Engineer: The target is a histidine kinase from Methylobacteriaceae: MVSAPPIYVVDDDPAVLHSTRFLFESEGHRVETFASGFELLSAFPGPCPLCVLLDHVMPGMDGLEVCQRLRDIDARVPVILITGHPNPRIRTRAREAGVPLIDKPLAFEALVDYLAAGHTAPAFRGST

The starting design is an antibody Fv: VH: QITLKESGPTLVKPTQTLTLTCTFSGFSDEFFDEEDSWIRQPPGKALEWLASIELFNSKEYNPSLKSRLTVTKDTSKNQVVLTMTNMDPVDTATYYCARVEPPGSIYWGQGTLVTVSS VL: DIQMTQSPSSLSTSVGDRVTITCRASQDIDGDLAWYQQKPGKAPKLLIYDNNKLQSGVASRFSGSGSGTDFTFTISSLQPEDVATYFCQQDFDYPITFGQGTKLEIK

Structure prediction before any mutation:
């Protein structure tokens, strides 16, 4: 019981990485942060995190593309897609890809409670 | 298969607040990513989307009605509740709840006609 | 707001005929369009999503096509049970908006 798996947080905005880390660390989680999808993917293959909190809107590679590439490497990795700009298009695309989507500022406290209750984000499932 | 049912008053006076409840049954805890919506249809007119609520209480409202609408979700009761303030005769419509489940299945309630008149 | 303009408003035709209904969006919606069937006193039923994808359990005589701002819904061979009102819906951006409907009748 030396270490629980960390939460991986992926966002190109350093302020978001900082605030999200503080939220989850204040609840007793280990957190590792990544500034891009490329940085995240370079950590794999590797130890499986508790979950990946993955921003969708990022330069170069958006969150759904990161999910697809990560699924090709390790389908066991739990991913939750995050957006600060929700629209019905991204909700539909995430649903079709089998990746949960949450809205950035309103949902993080609820996500903390969800994880504290022993729930985990599901591994990549659904459409292949 | 999930079943949805709208409940609440069928007659409301102008200026009153309408509260409608959508109750889900046949629901499985295996689903984790669903979107619940309220949509209304005035007699003989197009559907109008009112509000949506998703996992972790993420909410979206029709901007033309946002000041009058509140949507909430109680997963312990399998219910989604719509509140609409300051009702007017033009708000007379059939009110539907709907749920979208992964990968994209949609389920509708039967609808409830709400009449607003003095 | 994205307006969805549907035509014709009503259509009367014969069993076995090909039916075509059009829907025009006030801006490019990148194929984020659905088609619904609604019978009197019933909730809408989804037929087509993502412009051209058939919902599970829906008969293959229903199809969708188009792109950008102009979309077409087709019934290849009209059946008696297809008497209904048909709507398009965009889910490209909030607010979610619907066409005003096309009432389909059989002569």
């Amino acid at each position: 019981m030396v270490s629980a798996p960390p939460i991986y947080v992926v966002d190109d905005d350093p302020a978001v990485l900082h605030s999200t880390r503080f939220l989850f660390e204040s609840e007793g989680h280990r957190v590792e942060t990544f500034a891009s999808g490329f940085e995240l993917l370079s950590a794999f293959p590797g130890p499986c995190p508790l979950c990946v909190l993955l921003d969708h809107v990022m330069p170069g590679m958006d969150g759904l593309e990161v999910c697809q590439r990560l699924r090709d490497i390790d389908a066991r990795v739990p991913v939750i897609l995050i957006t600060g700009h929700p629209n019905p298009r991204i909700r539909t695309r995430a649903r079709e890809a089998g990746v949960p989507l949450i809205d950035k500022p309103l949902a993080f406290e609820a996500l903390v409670d969800y994880l504290a209750a022993g729930h985990t984000a599901p591994a990549f499932r659904g459409s292949t | 298969q999930i079943t949805l049912k709208e409940s609440g008053p069928t007659l409301v006076k102008p200026t009153q607040t309408l509260t409608l409840t959508c109750t889900f049954s046949g629901f499985s805890d295996e689903f984790f990513d669903e979107e619940d919506s309220w949509i209304r249809q005035p007699p003989g007119k197009a559907l109008e989307w009112l509000a949506s609520i998703e996992l972790f209480n993420s909410k979206e409202y029709n901007p033309s009605l946002k000041s009058r609408l509140t949507v909430t979700k109680d997963t312990s009761k399998n219910q989604v509740v719509l509140t609409m303030t300051n009702m007017d005769p033009v708000d007379t419509a059939t009110y539907y709840c709907a749920r979208v489940e992964p990968p994209g299945s949609i389920y509708w309630g039967q609808g409830t006609l709400v009449t607003v008149s003095s | 707001d994205i307006q969805m303009t549907q035509s014709p408003s009503s259509l009367s035709t014969s069993v076995g005929d090909r039916v075509t209904i059009t829907c025009r969006a006030s801006q490019d919606i990148d194929g984020d369009l659905a088609w619904y069937q609604q019978k009197p006193g019933k909730a809408p039923k989804l037929l087509i999503y993502d412009n051209n994808k058939l919902q599970s359990g829906v008969a293959s005589r229903f199809s969708g096509s188009g792109s950008g701002t102009d979309f077409t819904f087709t019934i290849s061979s009209l059946q008696p049970e297809d008497v209904a009102t048909y709507f398009c819906q965009q889910d490209f951006d909030y607010p979610i908006t619907f066409g005003q409907g096309t009432k389909l009748e059989i002569k």

How does it sit?

Analyst: Every structure and outcome here is a computed prediction, not a measurement. Numbering runs sequentially along each chain.

Heavy-chain Phe56 rests on a hydrophobic patch of target Ile102, Ala107, Ala110, Leu111 and Tyr114. Heavy-chain Glu35 and Glu54 form salt bridges with target Arg95 and Arg91, respectively. The light-chain loops gather around target Pro88 and Arg89.

Engineer: What does light-chain Asp50 to Tyr do?

Analyst: It comes out behind in the prediction. This CDR-L2 aspartate lies near the like charge of target Glu96, but with tyrosine the complex cannot be placed reliably, so the cause is unclear.

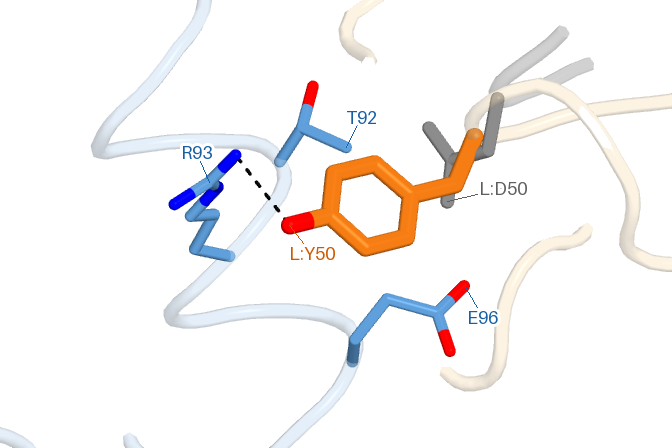
Light-chain Asp50 to Tyr near target Thr92, Arg93 and Glu96, with the old side chain gray, the new orange and target residues blue. In every panel, a dashed line is a polar contact in that particular model; the text goes by what most predictions agree on, which may be fewer bonds.

Engineer: And heavy-chain Phe56 to Pro?

Analyst: That is expected to hurt, and no dependable binding arrangement emerges. Proline probably cannot cover the hydrophobic patch as the aromatic ring does, and it may distort CDR-H2.

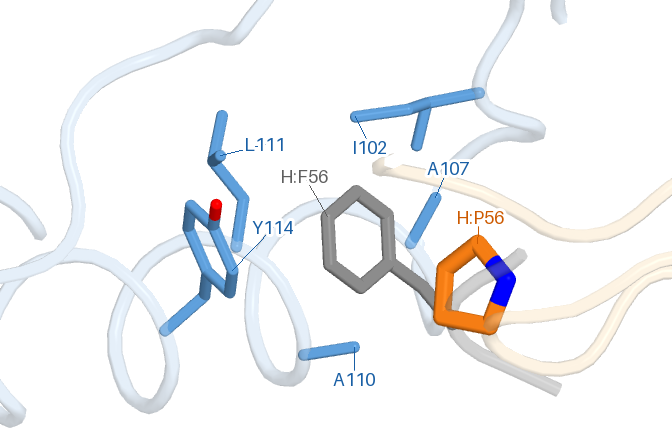
Heavy-chain Phe56 to Pro, with target Ile102, Leu111 and Tyr114.

Engineer: Heavy-chain Glu54 to His?

Analyst: This variant comes out far ahead in the prediction and becomes the incumbent, the design on which substitutions are made. The CDR-H2 residue still lies against target Arg91, trading its salt bridge for a hydrogen bond, while heavy-chain Leu55 gains contact with target Ile102. The loop's fit may matter more here than charge pairing.

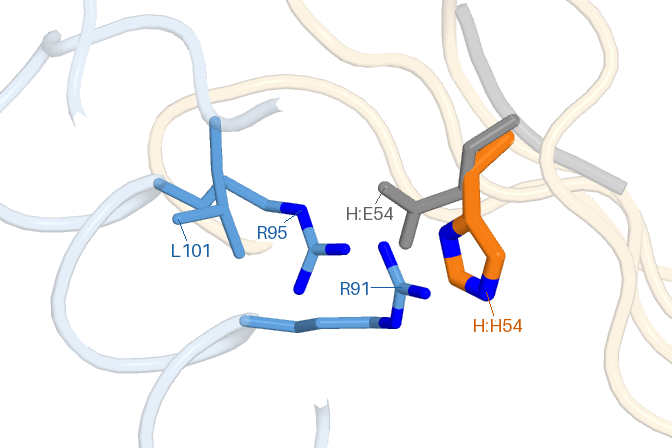
Heavy-chain Glu54 to His, with target Arg91, Arg95 and Leu101.

Engineer: What about heavy-chain His54 to Gln?

Analyst: It is predicted to diminish binding. Glutamine keeps both kinds of contact with target Arg91, but heavy-chain Ser58 loses its hydrogen bonds to target Arg91 and Asp103, merely resting against the latter. Histidine's ring may organize this polar network better.

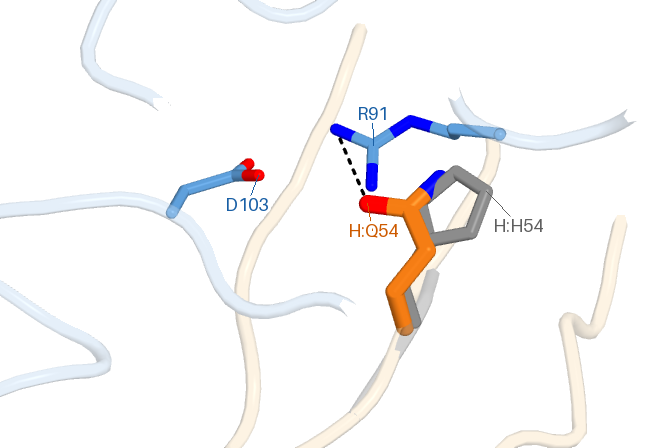
Heavy-chain His54 to Gln, with target Arg91 and Asp103.

Engineer: Heavy-chain Phe31 to Tyr?

Analyst: Predicted binding is about the same, so the incumbent stays. In CDR-H1, phenylalanine lies against target Tyr114, Ala121 and Pro122, whereas tyrosine only grazes target Arg125. That packing seems dispensable.

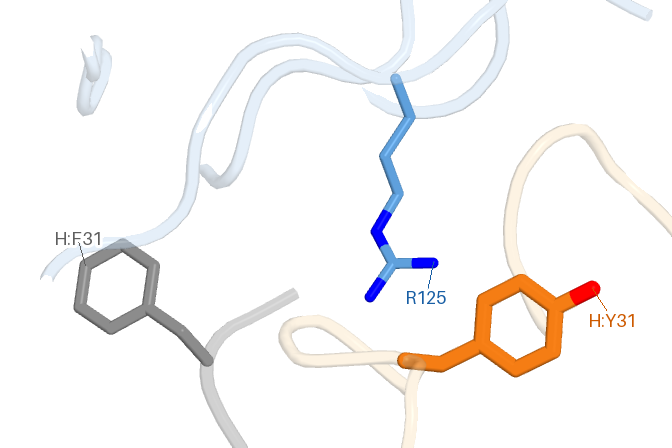
Heavy-chain Phe31 to Tyr near target Arg125, with the old binder overlaid on the new pose.

Engineer: How does heavy-chain Gly104 to Met fare?

Analyst: It is predicted to stabilize the complex and is carried forward. Glycine in CDR-H3 scarcely reaches target Arg95, while methionine settles against target Glu96. Its long, flexible side chain plausibly fills unused space beside that helix.

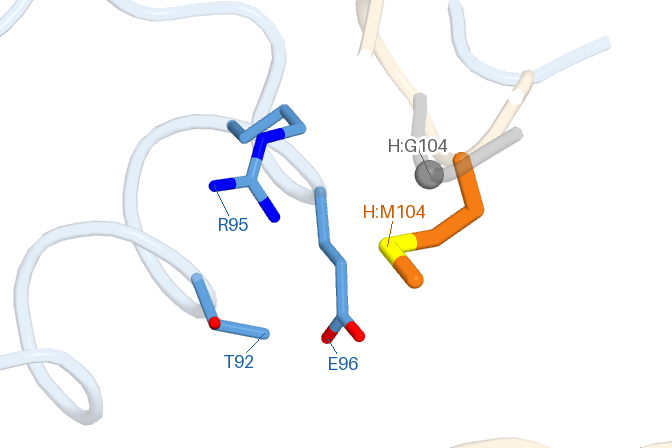
Heavy-chain Gly104 to Met, with target Thr92, Arg95 and Glu96.

Engineer: Suppose heavy-chain Glu35 to Arg, heavy-chain Phe56 to Tyr and light-chain Ile96 to Leu come together?

Analyst: That variant falls far behind in the prediction. Arginine puts a positive charge beside target Arg95 in place of a salt bridge. The more polar tyrosine loses target Leu111 and Tyr114, while leucine preserves contact with target Pro88. Heavy-chain Leu55 also leaves target Ile102, and light-chain Asp91 loses its backbone hydrogen bond to target Arg89. Repulsion is a plausible contributor, but no substitution is isolated.

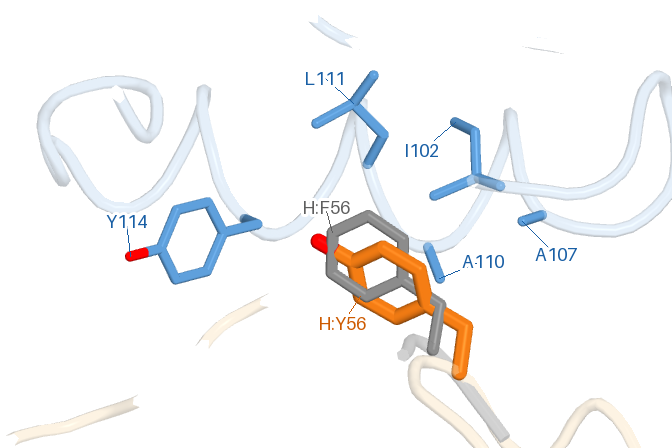
Heavy-chain Phe56 to Tyr, with target Ile102, Ala107, Ala110, Leu111 and Tyr114.

Engineer: Light-chain Asp30 to Tyr?

Analyst: The prediction is essentially level, and the incumbent stands. CDR-L1 exchanges packing and a salt bridge with target Arg89 for a glancing touch. Light-chain Asp32 pairs with the same arginine, perhaps making this bridge redundant.

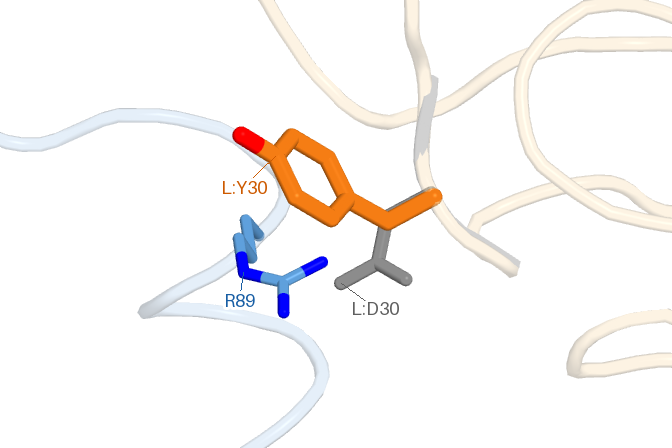
Light-chain Asp30 to Tyr, with target Arg89.

Engineer: Heavy-chain Phe31 to Leu?

Analyst: No real change in binding is expected, so it is not kept. Phenylalanine has no consistent contact in this incumbent. Leucine reaches target Tyr114, Ala121 and Pro122, apparently without benefit.

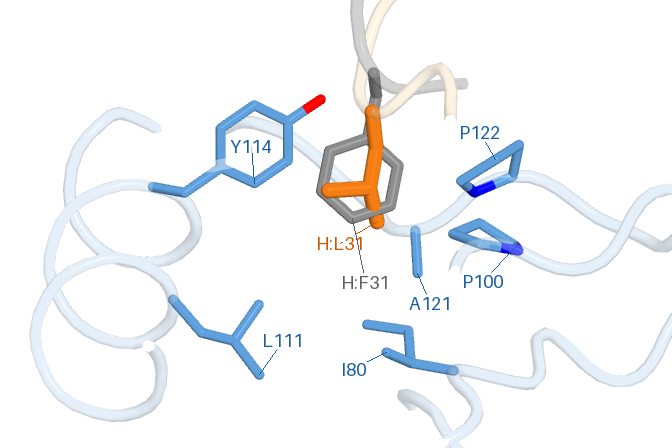
Heavy-chain Phe31 to Leu, with target Tyr114, Ala121 and Pro122.

Engineer: What about heavy-chain Met104 to Tyr with light-chain Asp32 to Gln and light-chain Asp91 to Ile?

Analyst: Together they are predicted to destabilize the complex. Tyrosine gives up methionine's contact with target Glu96, and glutamine loses the salt bridges to target Arg89 and Arg93. Isoleucine leans on target Thr92, replacing hydrogen bonds to that residue and Arg89. Light-chain Phe92 gains a backbone hydrogen bond to the same arginine, but light-chain Asp30 lets go of it. Lost charge pairing may contribute, though the effects cannot be separated.

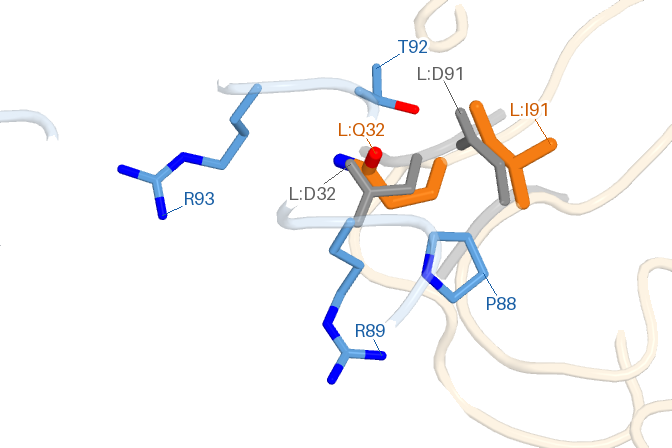
Light-chain Asp91 to Ile and Asp32 to Gln, with target Arg89, Thr92 and Arg93.

Engineer: Heavy-chain Leu55 to Trp?

Analyst: The prediction puts it behind. Leucine touches only target Ile102, and tryptophan adds target Pro100 and Tyr114. The contacts do not explain the setback, although the bulky ring might strain CDR-H2.

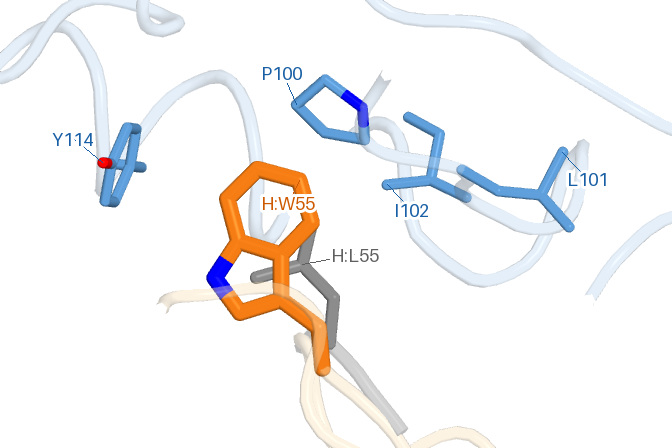
Heavy-chain Leu55 to Trp, with target Pro100, Ile102 and Tyr114.

Engineer: Heavy-chain Phe31 to Val?

Analyst: It roughly ties in the prediction, so phenylalanine stays. Neither side chain holds a lasting target contact in this comparison, which fits the tolerance for tyrosine and leucine.

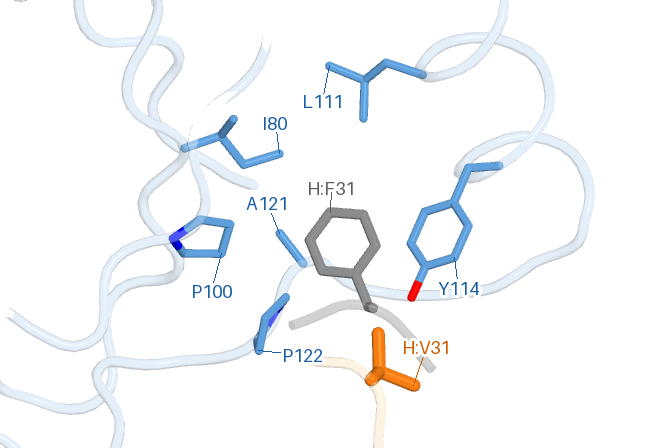
Heavy-chain Phe31 to Val, with target Pro100, Tyr114 and Pro122.

Engineer: And light-chain Tyr94 to Met?

Analyst: This substitution is expected to hurt. The CDR-L3 tyrosine lies against target Asn87 and Pro88 and hydrogen-bonds to target Arg91. Methionine keeps only the proline contact, and light-chain Asp91 loses its backbone bond to target Arg89. The site seems to suit a ring with a polar tip.

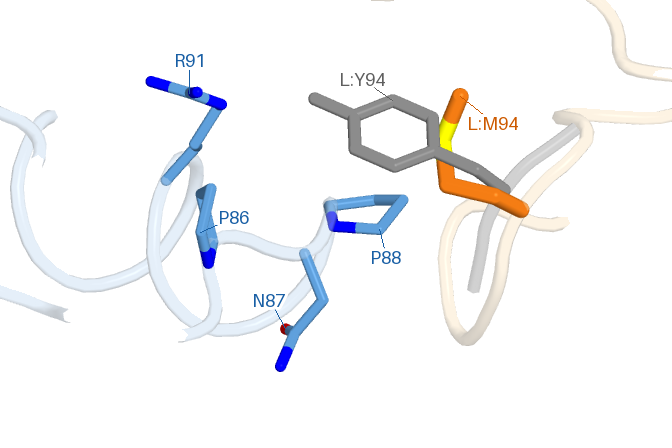
Light-chain Tyr94 to Met, with target Asn87, Pro88 and Arg91.

Engineer: How about heavy-chain Phe32 to Pro, heavy-chain Val100 to Thr and light-chain Asp30 to Tyr?

Analyst: The combination is predicted to boost binding, and all three enter the incumbent. Proline meets target Tyr114, whereas phenylalanine meets target Pro122. Threonine keeps valine's contact with target Arg95, and tyrosine only brushes target Arg89, losing the salt bridge.

Heavy-chain Asp33 gains a salt bridge to target Arg125, and heavy-chain Pro103 reaches target Gly126. Heavy-chain Glu60 escapes the like charge of target Asp103, while heavy-chain Phe56 loses target Ala107. The loops may be settling differently, but no single substitution can take the credit.

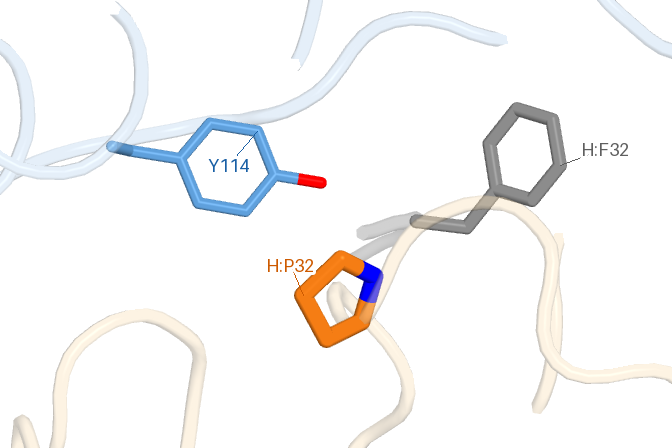
Heavy-chain Phe32 to Pro near target Tyr114, with the old binder overlaid on the new pose.

Engineer: Light-chain Asp91 to Ile by itself?

Analyst: Predicted binding hardly moves, so aspartate stays. The backbone hydrogen bond to target Arg89 survives, and packing replaces the hydrogen bond to target Thr92. This suggests that isoleucine alone does not explain its earlier combination's setback, although the incumbent now differs.

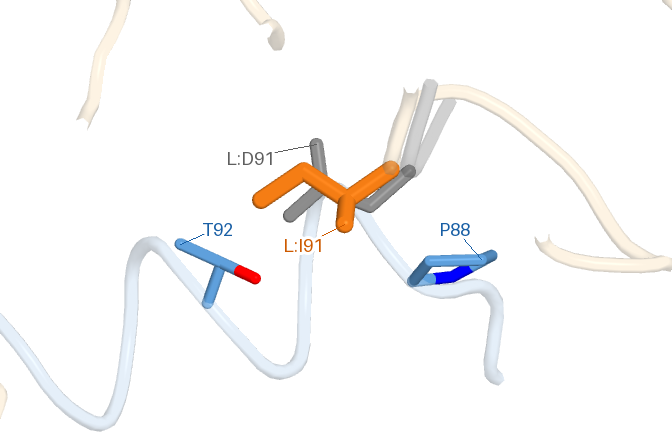
Light-chain Asp91 to Ile, with target Pro88 and Thr92.

Engineer: Heavy-chain Asp33 to Ala?

Analyst: It is predicted to diminish binding. Alanine loses both the contact with target Pro100 and the salt bridge to target Arg125. Heavy-chain Pro103 picks up target Glu96, apparently too little to compensate.

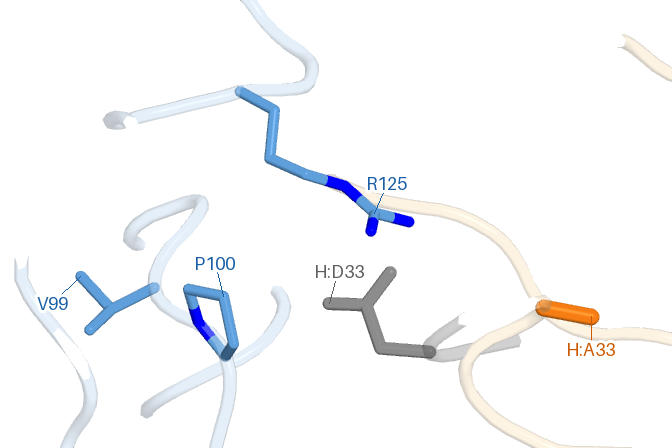
Heavy-chain Asp33 to Ala, with target Val99, Pro100 and Arg125.

Engineer: Which design is best overall?

Analyst: The one carrying heavy-chain Phe32 to Pro, Glu54 to His, Val100 to Thr and Gly104 to Met, plus light-chain Asp30 to Tyr. It comes out far ahead of the start in the prediction, with a confidently modelled interface: VH: QITLKESGPTLVKPTQTLTLTCTFSGFSDEFPDEEDSWIRQPPGKALEWLASIHLFNSKEYNPSLKSRLTVTKDTSKNQVVLTMTNMDPVDTATYYCARTEPPMSIYWGQGTLVTVSS VL: DIQMTQSPSSLSTSVGDRVTITCRASQDIYGDLAWYQQKPGKAPKLLIYDNNKLQSGVASRFSGSGSGTDFTFTISSLQPEDVATYFCQQDFDYPITFGQGTKLEIK

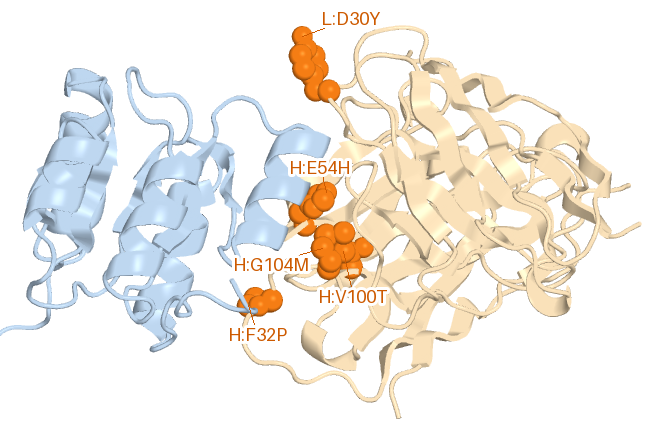
The final complex, with the target pale blue, the binder pale orange and side chains that differ from the start as orange spheres.

Engineer: What does this target want from a binder?

Analyst: The predictions favor heavy-chain Phe56 and Leu55 on the hydrophobic patch, heavy-chain His54 and light-chain Tyr94 offering rings and hydrogen bonds to target Arg91, and flexible heavy-chain Met104 against target Glu96. They also favor acids facing the other target arginines: heavy-chain Asp33 and, judging only from combined substitutions, heavy-chain Glu35 and light-chain Asp32. Heavy-chain position 31 and light-chain positions 30 and 91 appear more tolerant.

They disfavor proline at heavy-chain 56, tryptophan at heavy-chain 55, tyrosine at light-chain 50, methionine at light-chain 94 and, probably, positive charge beside target Arg95. Fit appears to count for more than simply adding contacts or salt bridges.